# Side-chain changes in a minibinder against thioredoxin-dependent peroxiredoxin

The target is thioredoxin-dependent peroxiredoxin.

Target sequence: MFKINSKAPLFKLNSTDGEIYSLKDSLGKYVVLYFYPKDDTPGCTIETNDFNKLLPKFKKLNCEIFGISKDDLKSHHKFKEKFKIKFDLLSDVELNILKKYKVWAKKKFMGREFMGIVRTTFLIDPNGKIVKIWDNVKVKDHAKEVFDTLKNSIN

Starting binder sequence: SEYLRRELAILDRIRVMLAGKIEVQEAKVRRKRRKLRRLGDEQSPAYKAFKAIVDVAENVLDDLESESEDAHEAMDEVRELLARQ

All structures and binding outcomes described here are computed predictions, not measurements.

## Step 1: D70W

Binder D70, in helix 2, forms a salt bridge with target K107 and rests against F109. With D70W, predicted binding is preserved, and the starting design remains the incumbent. Tryptophan lies against target K107, K108 and F109, while binder E65 and E69 lose touch with target P42 and T41, respectively. The added packing may offset these losses and the missing salt bridge.

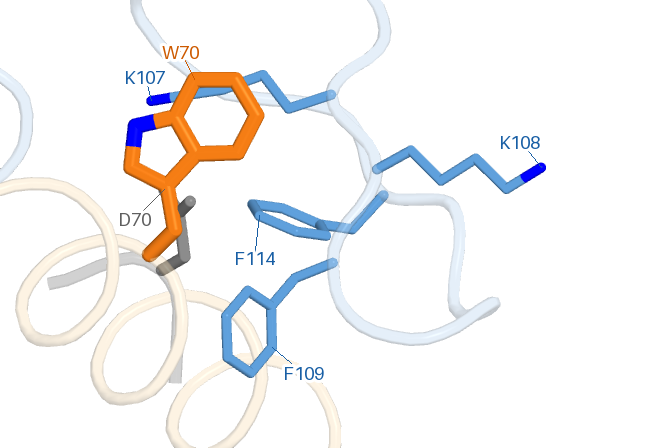
D70W beside target K107, K108, F109 and F114, with the old side chain gray, the new one orange and target residues blue. Here and below, any dashes link polar atoms that lie close in one sampled model; the text counts only contacts that most of the models share.

## Step 2: E77K

Binder E77, in helix 2, pairs with target R112 and contacts F114. With E77K in place, the binder is expected to bind about as well, so the incumbent stays. Lysine keeps only the F114 contact, suggesting that the salt bridge contributes little here.

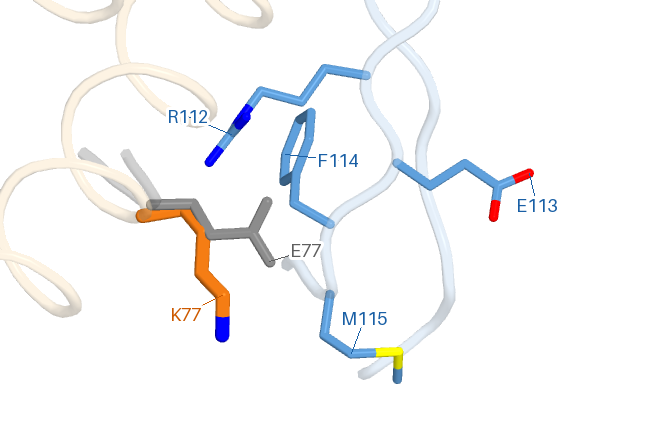
E77K beside target R112, E113, F114 and M115.

## Step 3: E58D

Binder E58, in helix 2, lies against target K140 and forms a salt bridge with it. For E58D, predicted binding is steady, and the change is not kept. Aspartate makes the same contacts, so the shorter acid apparently reaches far enough.

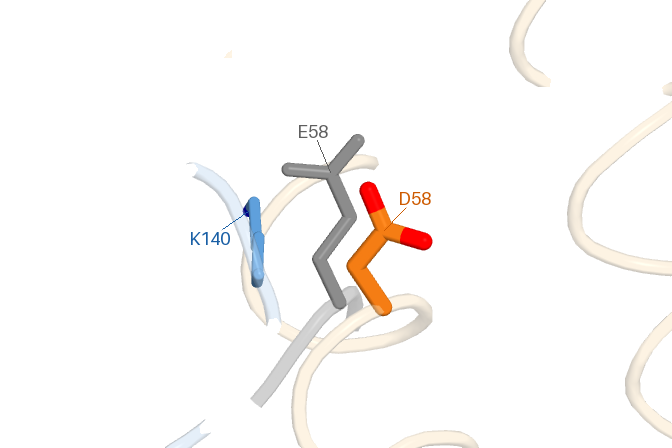
E58D beside target K140.

## Step 4: E58R

E58R reverses the charge of the binder glutamate paired with target K140. This binder is predicted to bind about as avidly as the incumbent, which stays. Arginine sits near the like charge of K140 but pairs with target D141, which may compensate. Binder E65 and E69 lose their packing against target P42 and T41, respectively.

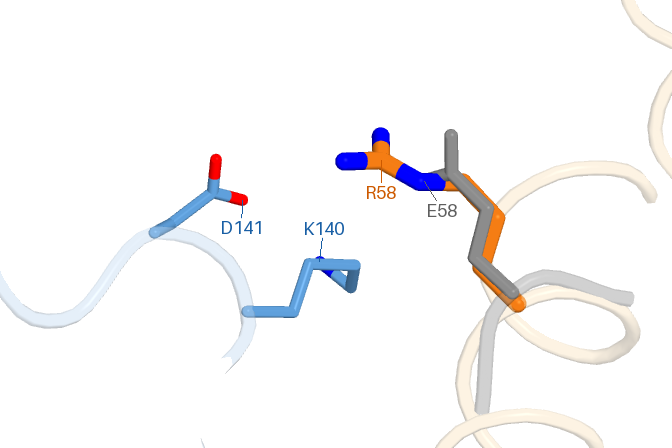
E58R beside target K140 and D141.

## Step 5: E73I

Binder E73, in helix 2, contacts target P37 and F114 and pairs with K107. For the E73I variant, computed affinity stays level, and E73 is retained. Isoleucine keeps the nonpolar contacts, which may suffice here, although the salt bridge disappears along with the hydrogen bond from binder E69 to target T41.

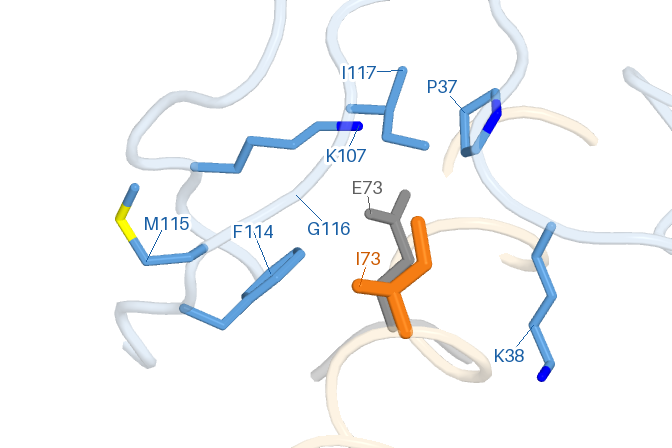
E73I among target residues including P37, K107 and F114.

## Step 6: E67Q

Binder E67, in helix 2, only grazes target F109. With E67Q, predicted binding is enhanced, and the variant becomes the incumbent. Glutamine settles against F109, plausibly because a neutral amide is easier to place beside an aromatic ring than a carboxylate. Binder E73 also reaches target G116, and binder E77 hydrogen-bonds to the target M115 backbone, while binder D63 loses its salt bridge with target K138.

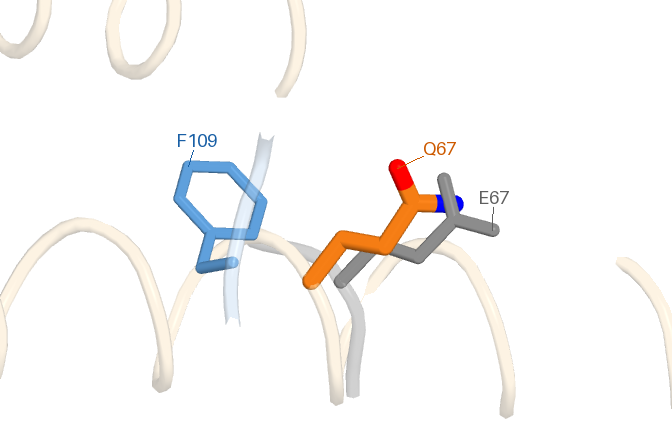
E67Q beside target F109.

## Step 7: E58T

E58T puts a short, neutral side chain in place of the binder acid paired with target K140. The binder is expected to bind worse, and the change is dropped. Threonine touches K140 without a salt bridge, and binder E73 loses contact with target G116. Either loss may contribute.

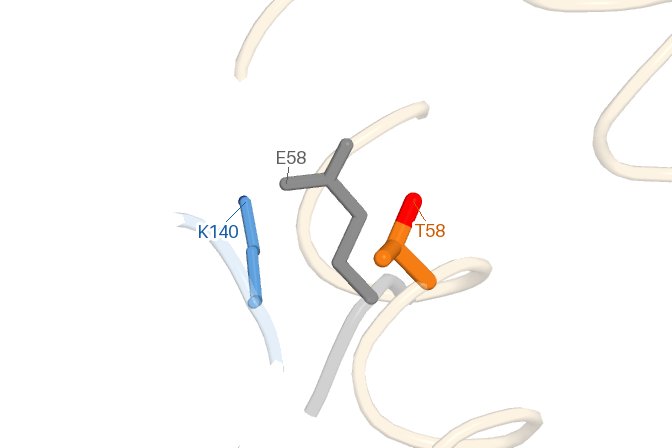
E58T beside target K140.

## Step 8: E69L

Binder E69, in helix 2, hydrogen-bonds to target T41 and the backbone of G43 and C44, and forms a salt bridge with R119. For E69L, predicted binding is far lower, and the incumbent stands. The variant has no reliable modelled pose, so its contacts are unknown. Leucine's side chain cannot supply these polar interactions, which probably anchor the binder.

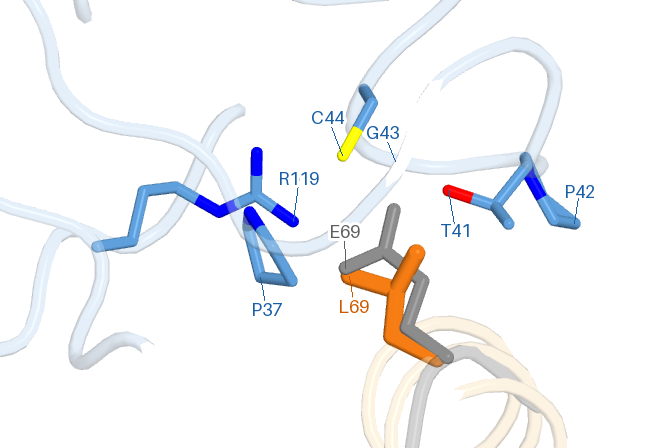
E69L superimposed on the incumbent's pose, near target T41, G43, C44 and R119.

## Step 9: E80F

Binder E80, late in helix 2, forms a salt bridge with target K70. The binder with E80F is predicted to bind about as avidly as the incumbent, which is retained. Phenylalanine finds no consistent target contact, suggesting that this position is peripheral.

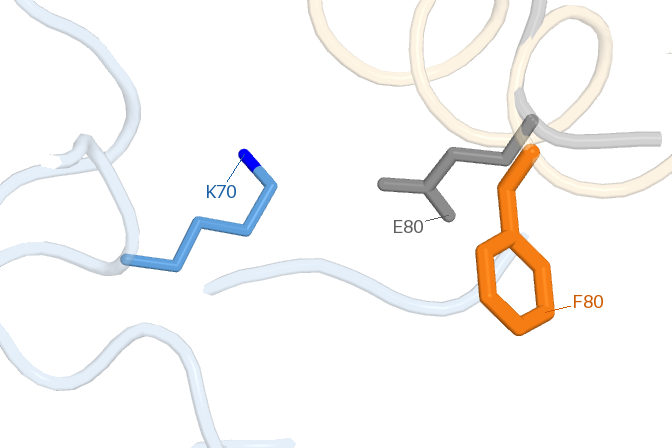
E80F with target K70.

## Step 10: E65R

Binder E65, in helix 2, rests against target P42. For the E65R variant, computed affinity rises, and the change joins E67Q in the incumbent. Arginine extends across target P42, G43 and I46. Wider packing may help, as may removing a negative charge from this largely nonpolar patch.

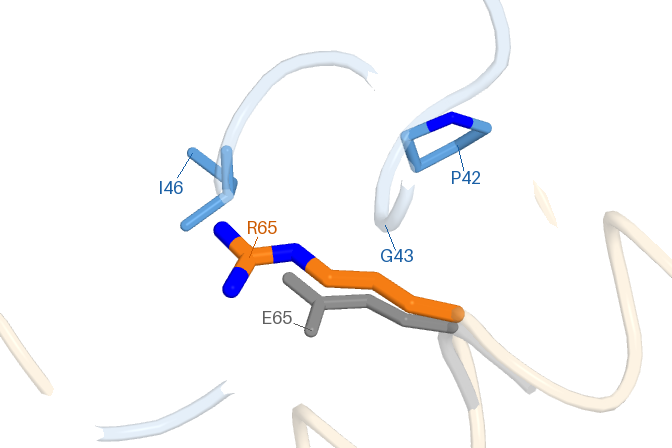
E65R beside target P42, G43 and I46.

## Step 11: D70G

Binder D70 now contacts target F114 as well as F109, and still pairs with K107. With D70G, predicted binding is diminished, so aspartate stays. Glycine only brushes the rings, binder Q67 leaves target F109, and binder E69 trades target T41 for P37. Lost side-chain contacts and glycine's tendency to loosen helices are both plausible causes.

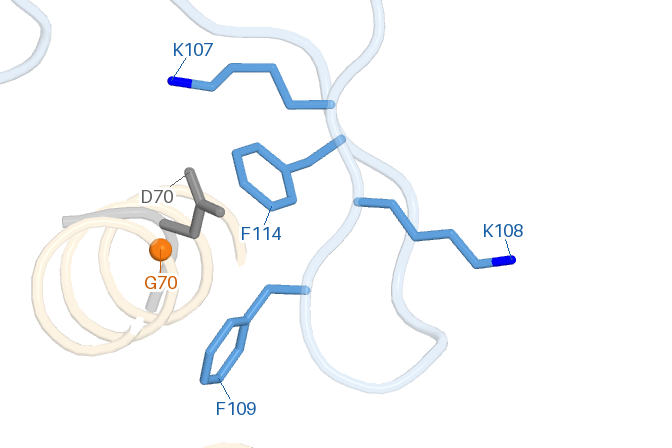
D70G beside target K107, K108, F109 and F114.

## Step 12: L11M

Binder L11, in helix 1, lies against target F109. With L11M in place, expected binding is about the same, and leucine is retained. Methionine contacts target F109 and R112. Binder A74 and V78 gain contact with those residues, respectively, while binder Q67 loses F109. Either hydrophobic side chain seems adequate.

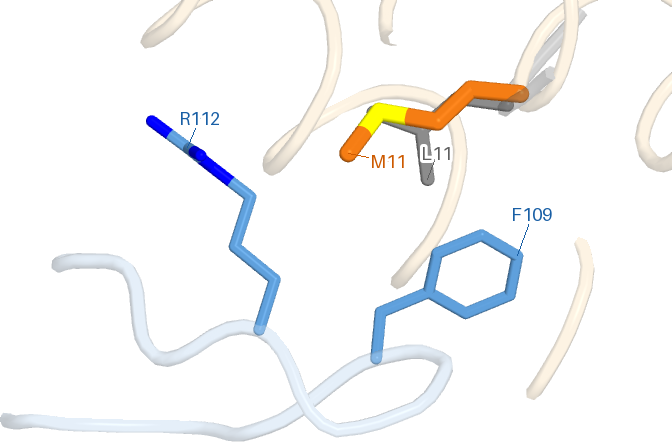
L11M beside target F109 and R112.

## Step 13: E58K

E58K replaces the binder's acidic partner for target K140 with another lysine. Predicted binding is lower, and the change is discarded. Lysine still touches K140 but forms no salt bridge. Unlike arginine in step 4, it does not pair with target D141, which may leave the charge reversal uncompensated.

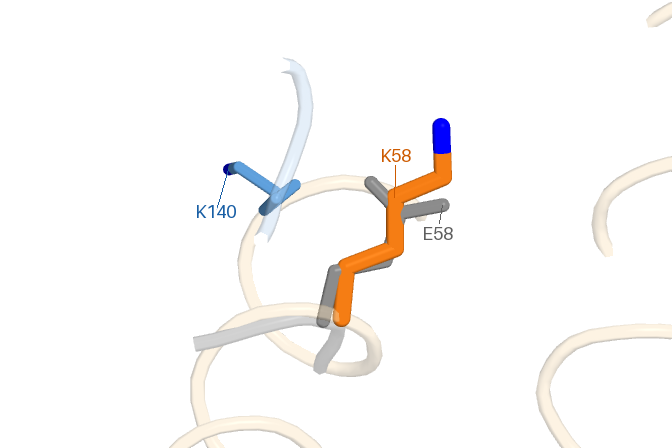
E58K beside target K140.

## Step 14: E73F

Binder E73 now contacts target P37, F114 and G116, pairs with K107 and hydrogen-bonds to the I117 backbone. The binder with E73F is predicted to bind far less avidly than the incumbent, which stays. The ring adds target K70 and W104 to the packing but loses the polar interactions, and binder E77 loses its hydrogen bond to target M115. Since isoleucine is tolerated in the starting design, the cause may be the ring's bulk or the loss of backbone bonds formed since then.

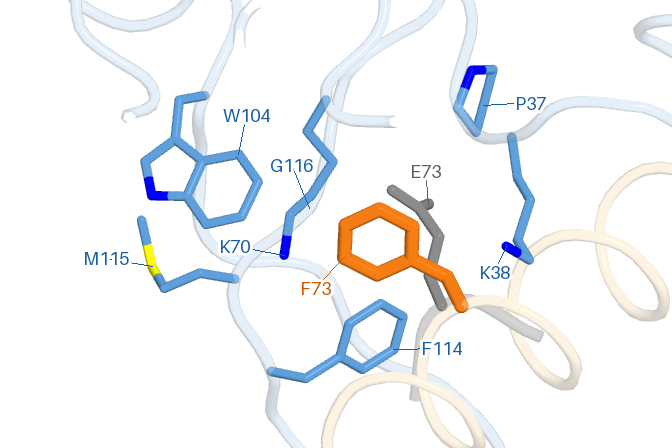
E73F among target residues including P37, K70, W104, F114 and G116.

## Step 15: D62T

Binder D62, in helix 2, makes only glancing contact with target K140. For the D62T variant, computed affinity falls, and D62 is kept. Threonine has no persistent target contact. The contacts do not explain the decline, though longer-range attraction to target K138 and K140 may matter.

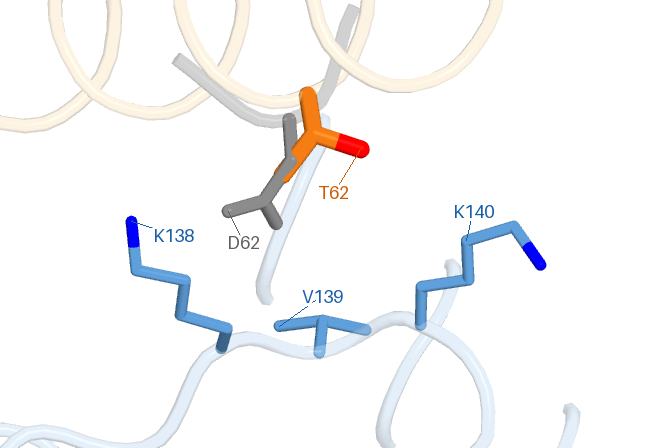
D62T with target K138, V139 and K140.

## Step 16: R65Q

Binder R65 spans target P42, G43 and I46. With R65Q, predicted binding is preserved, and the incumbent keeps arginine. Glutamine touches only P42, while binder D62 gains contact with target K138. The gain in step 10 may therefore owe more to removing the acid than to wider packing.

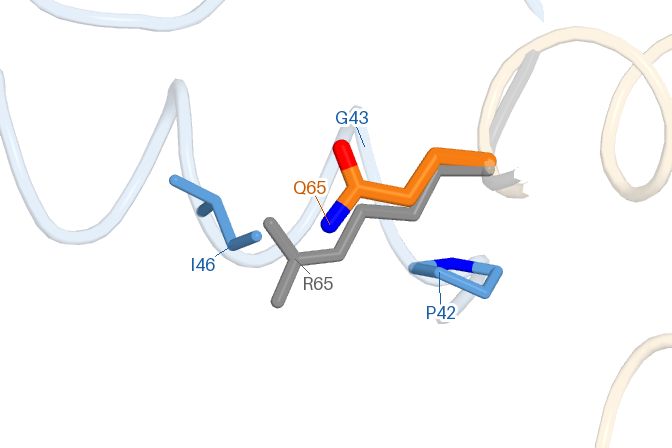
R65Q beside target P42, G43 and I46.

## Step 17: D70W

D70W is now made alongside E65R+E67Q, where binder D70 pairs with target K107 and contacts F109 and F114. The binder is expected to bind far worse, and the incumbent stands. Tryptophan touches K107 and F109 without a salt bridge. Binder Q67 leaves target F109, and binder E69 gains target P37 but loses its packing and backbone hydrogen bond at G43. That bond survives in step 1, which may explain the different outcomes.

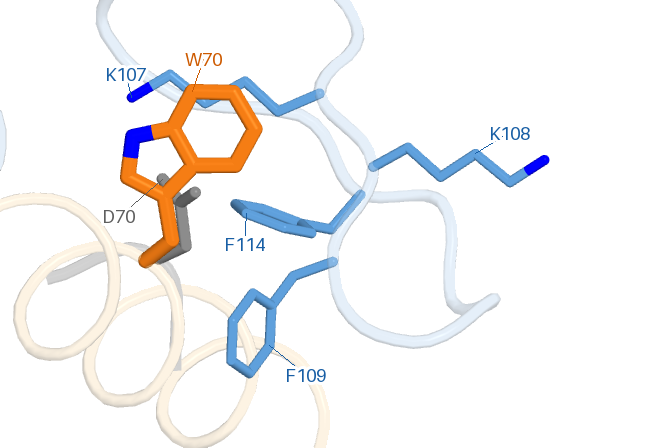
D70W beside target K107, K108, F109 and F114.

## Step 18: E58L

E58L substitutes a hydrophobic side chain for the binder glutamate paired with target K140. Predicted binding is steady, and E58 remains. Leucine lies against K140 with no salt bridge, so charge appears dispensable. It may compensate by covering the lysine's hydrocarbon stem better than threonine does, without the repulsion a second lysine brings.

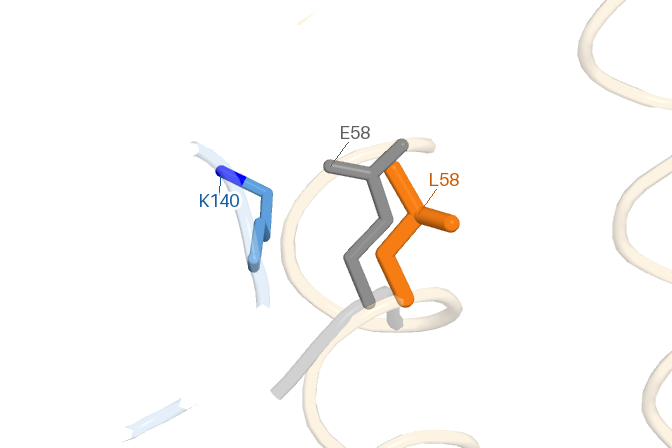
E58L beside target K140.

## Step 19: E69D

E69D shortens the binder acid that engages target T41, R119 and the backbone of G43 and C44. This binder is predicted to bind far more avidly than the incumbent and replaces it. Aspartate retains the hydrogen bonds and salt bridge. Binder N59 and D62 now lie against target K140, with D62 hydrogen-bonding to its backbone, while binder D70 loses target F114. The shorter anchor plausibly seats helix 2 closer to the K140 loop.

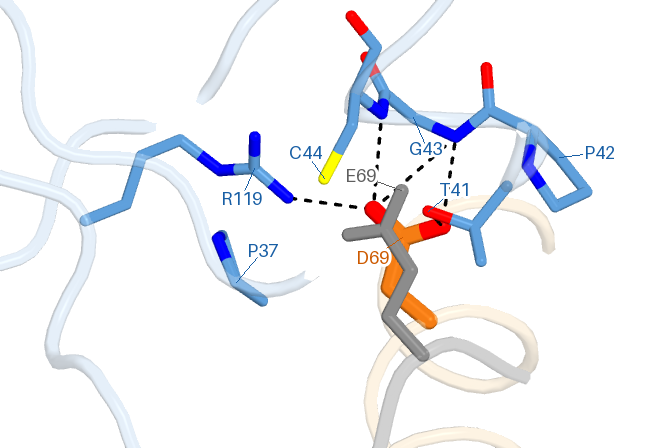
E69D among target residues including T41, G43, C44 and R119.

## Final design

The best design carries E65R+E67Q+E69D. Its predicted binding is far better than that of the start, and its interface is modelled with confidence.

Final binder sequence: SEYLRRELAILDRIRVMLAGKIEVQEAKVRRKRRKLRRLGDEQSPAYKAFKAIVDVAENVLDDLRSQSDDAHEAMDEVRELLARQ

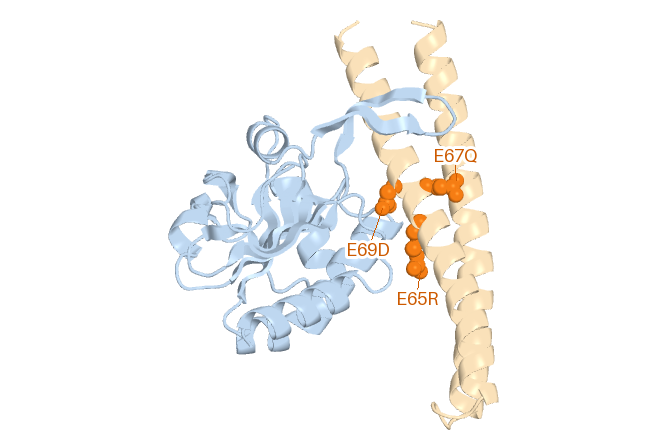
The final complex, with the target pale blue, the binder pale orange and the E65R+E67Q+E69D side chains as orange spheres.

## What the target wants from a binder

Above all, the predictions favor an acid at binder position 69, preferably aspartate, to engage target T41, R119 and the G43 and C44 backbone. They prefer glutamine to glutamate at binder position 67, against target F109, and arginine or glutamine at 65, against target P42. Binder L11, I14, A71 and A74 provide nonpolar cover for target F109 and F114, although only position 11 is varied, and it also accepts methionine.

The predictions also favor keeping binder D70 and E73 beside target K107, and binder D62 beside target K140. Binder position 58 accepts glutamate, aspartate, arginine or leucine, and the salt bridges from positions 77 and 80 appear dispensable where tested.

The predictions argue against leucine at binder position 69, phenylalanine at 73, glycine or tryptophan at 70, threonine at 62, and threonine or lysine at 58. Tolerance depends on the rest of the binder: tryptophan at 70 is neutral in the starting design but very costly alongside E65R+E67Q.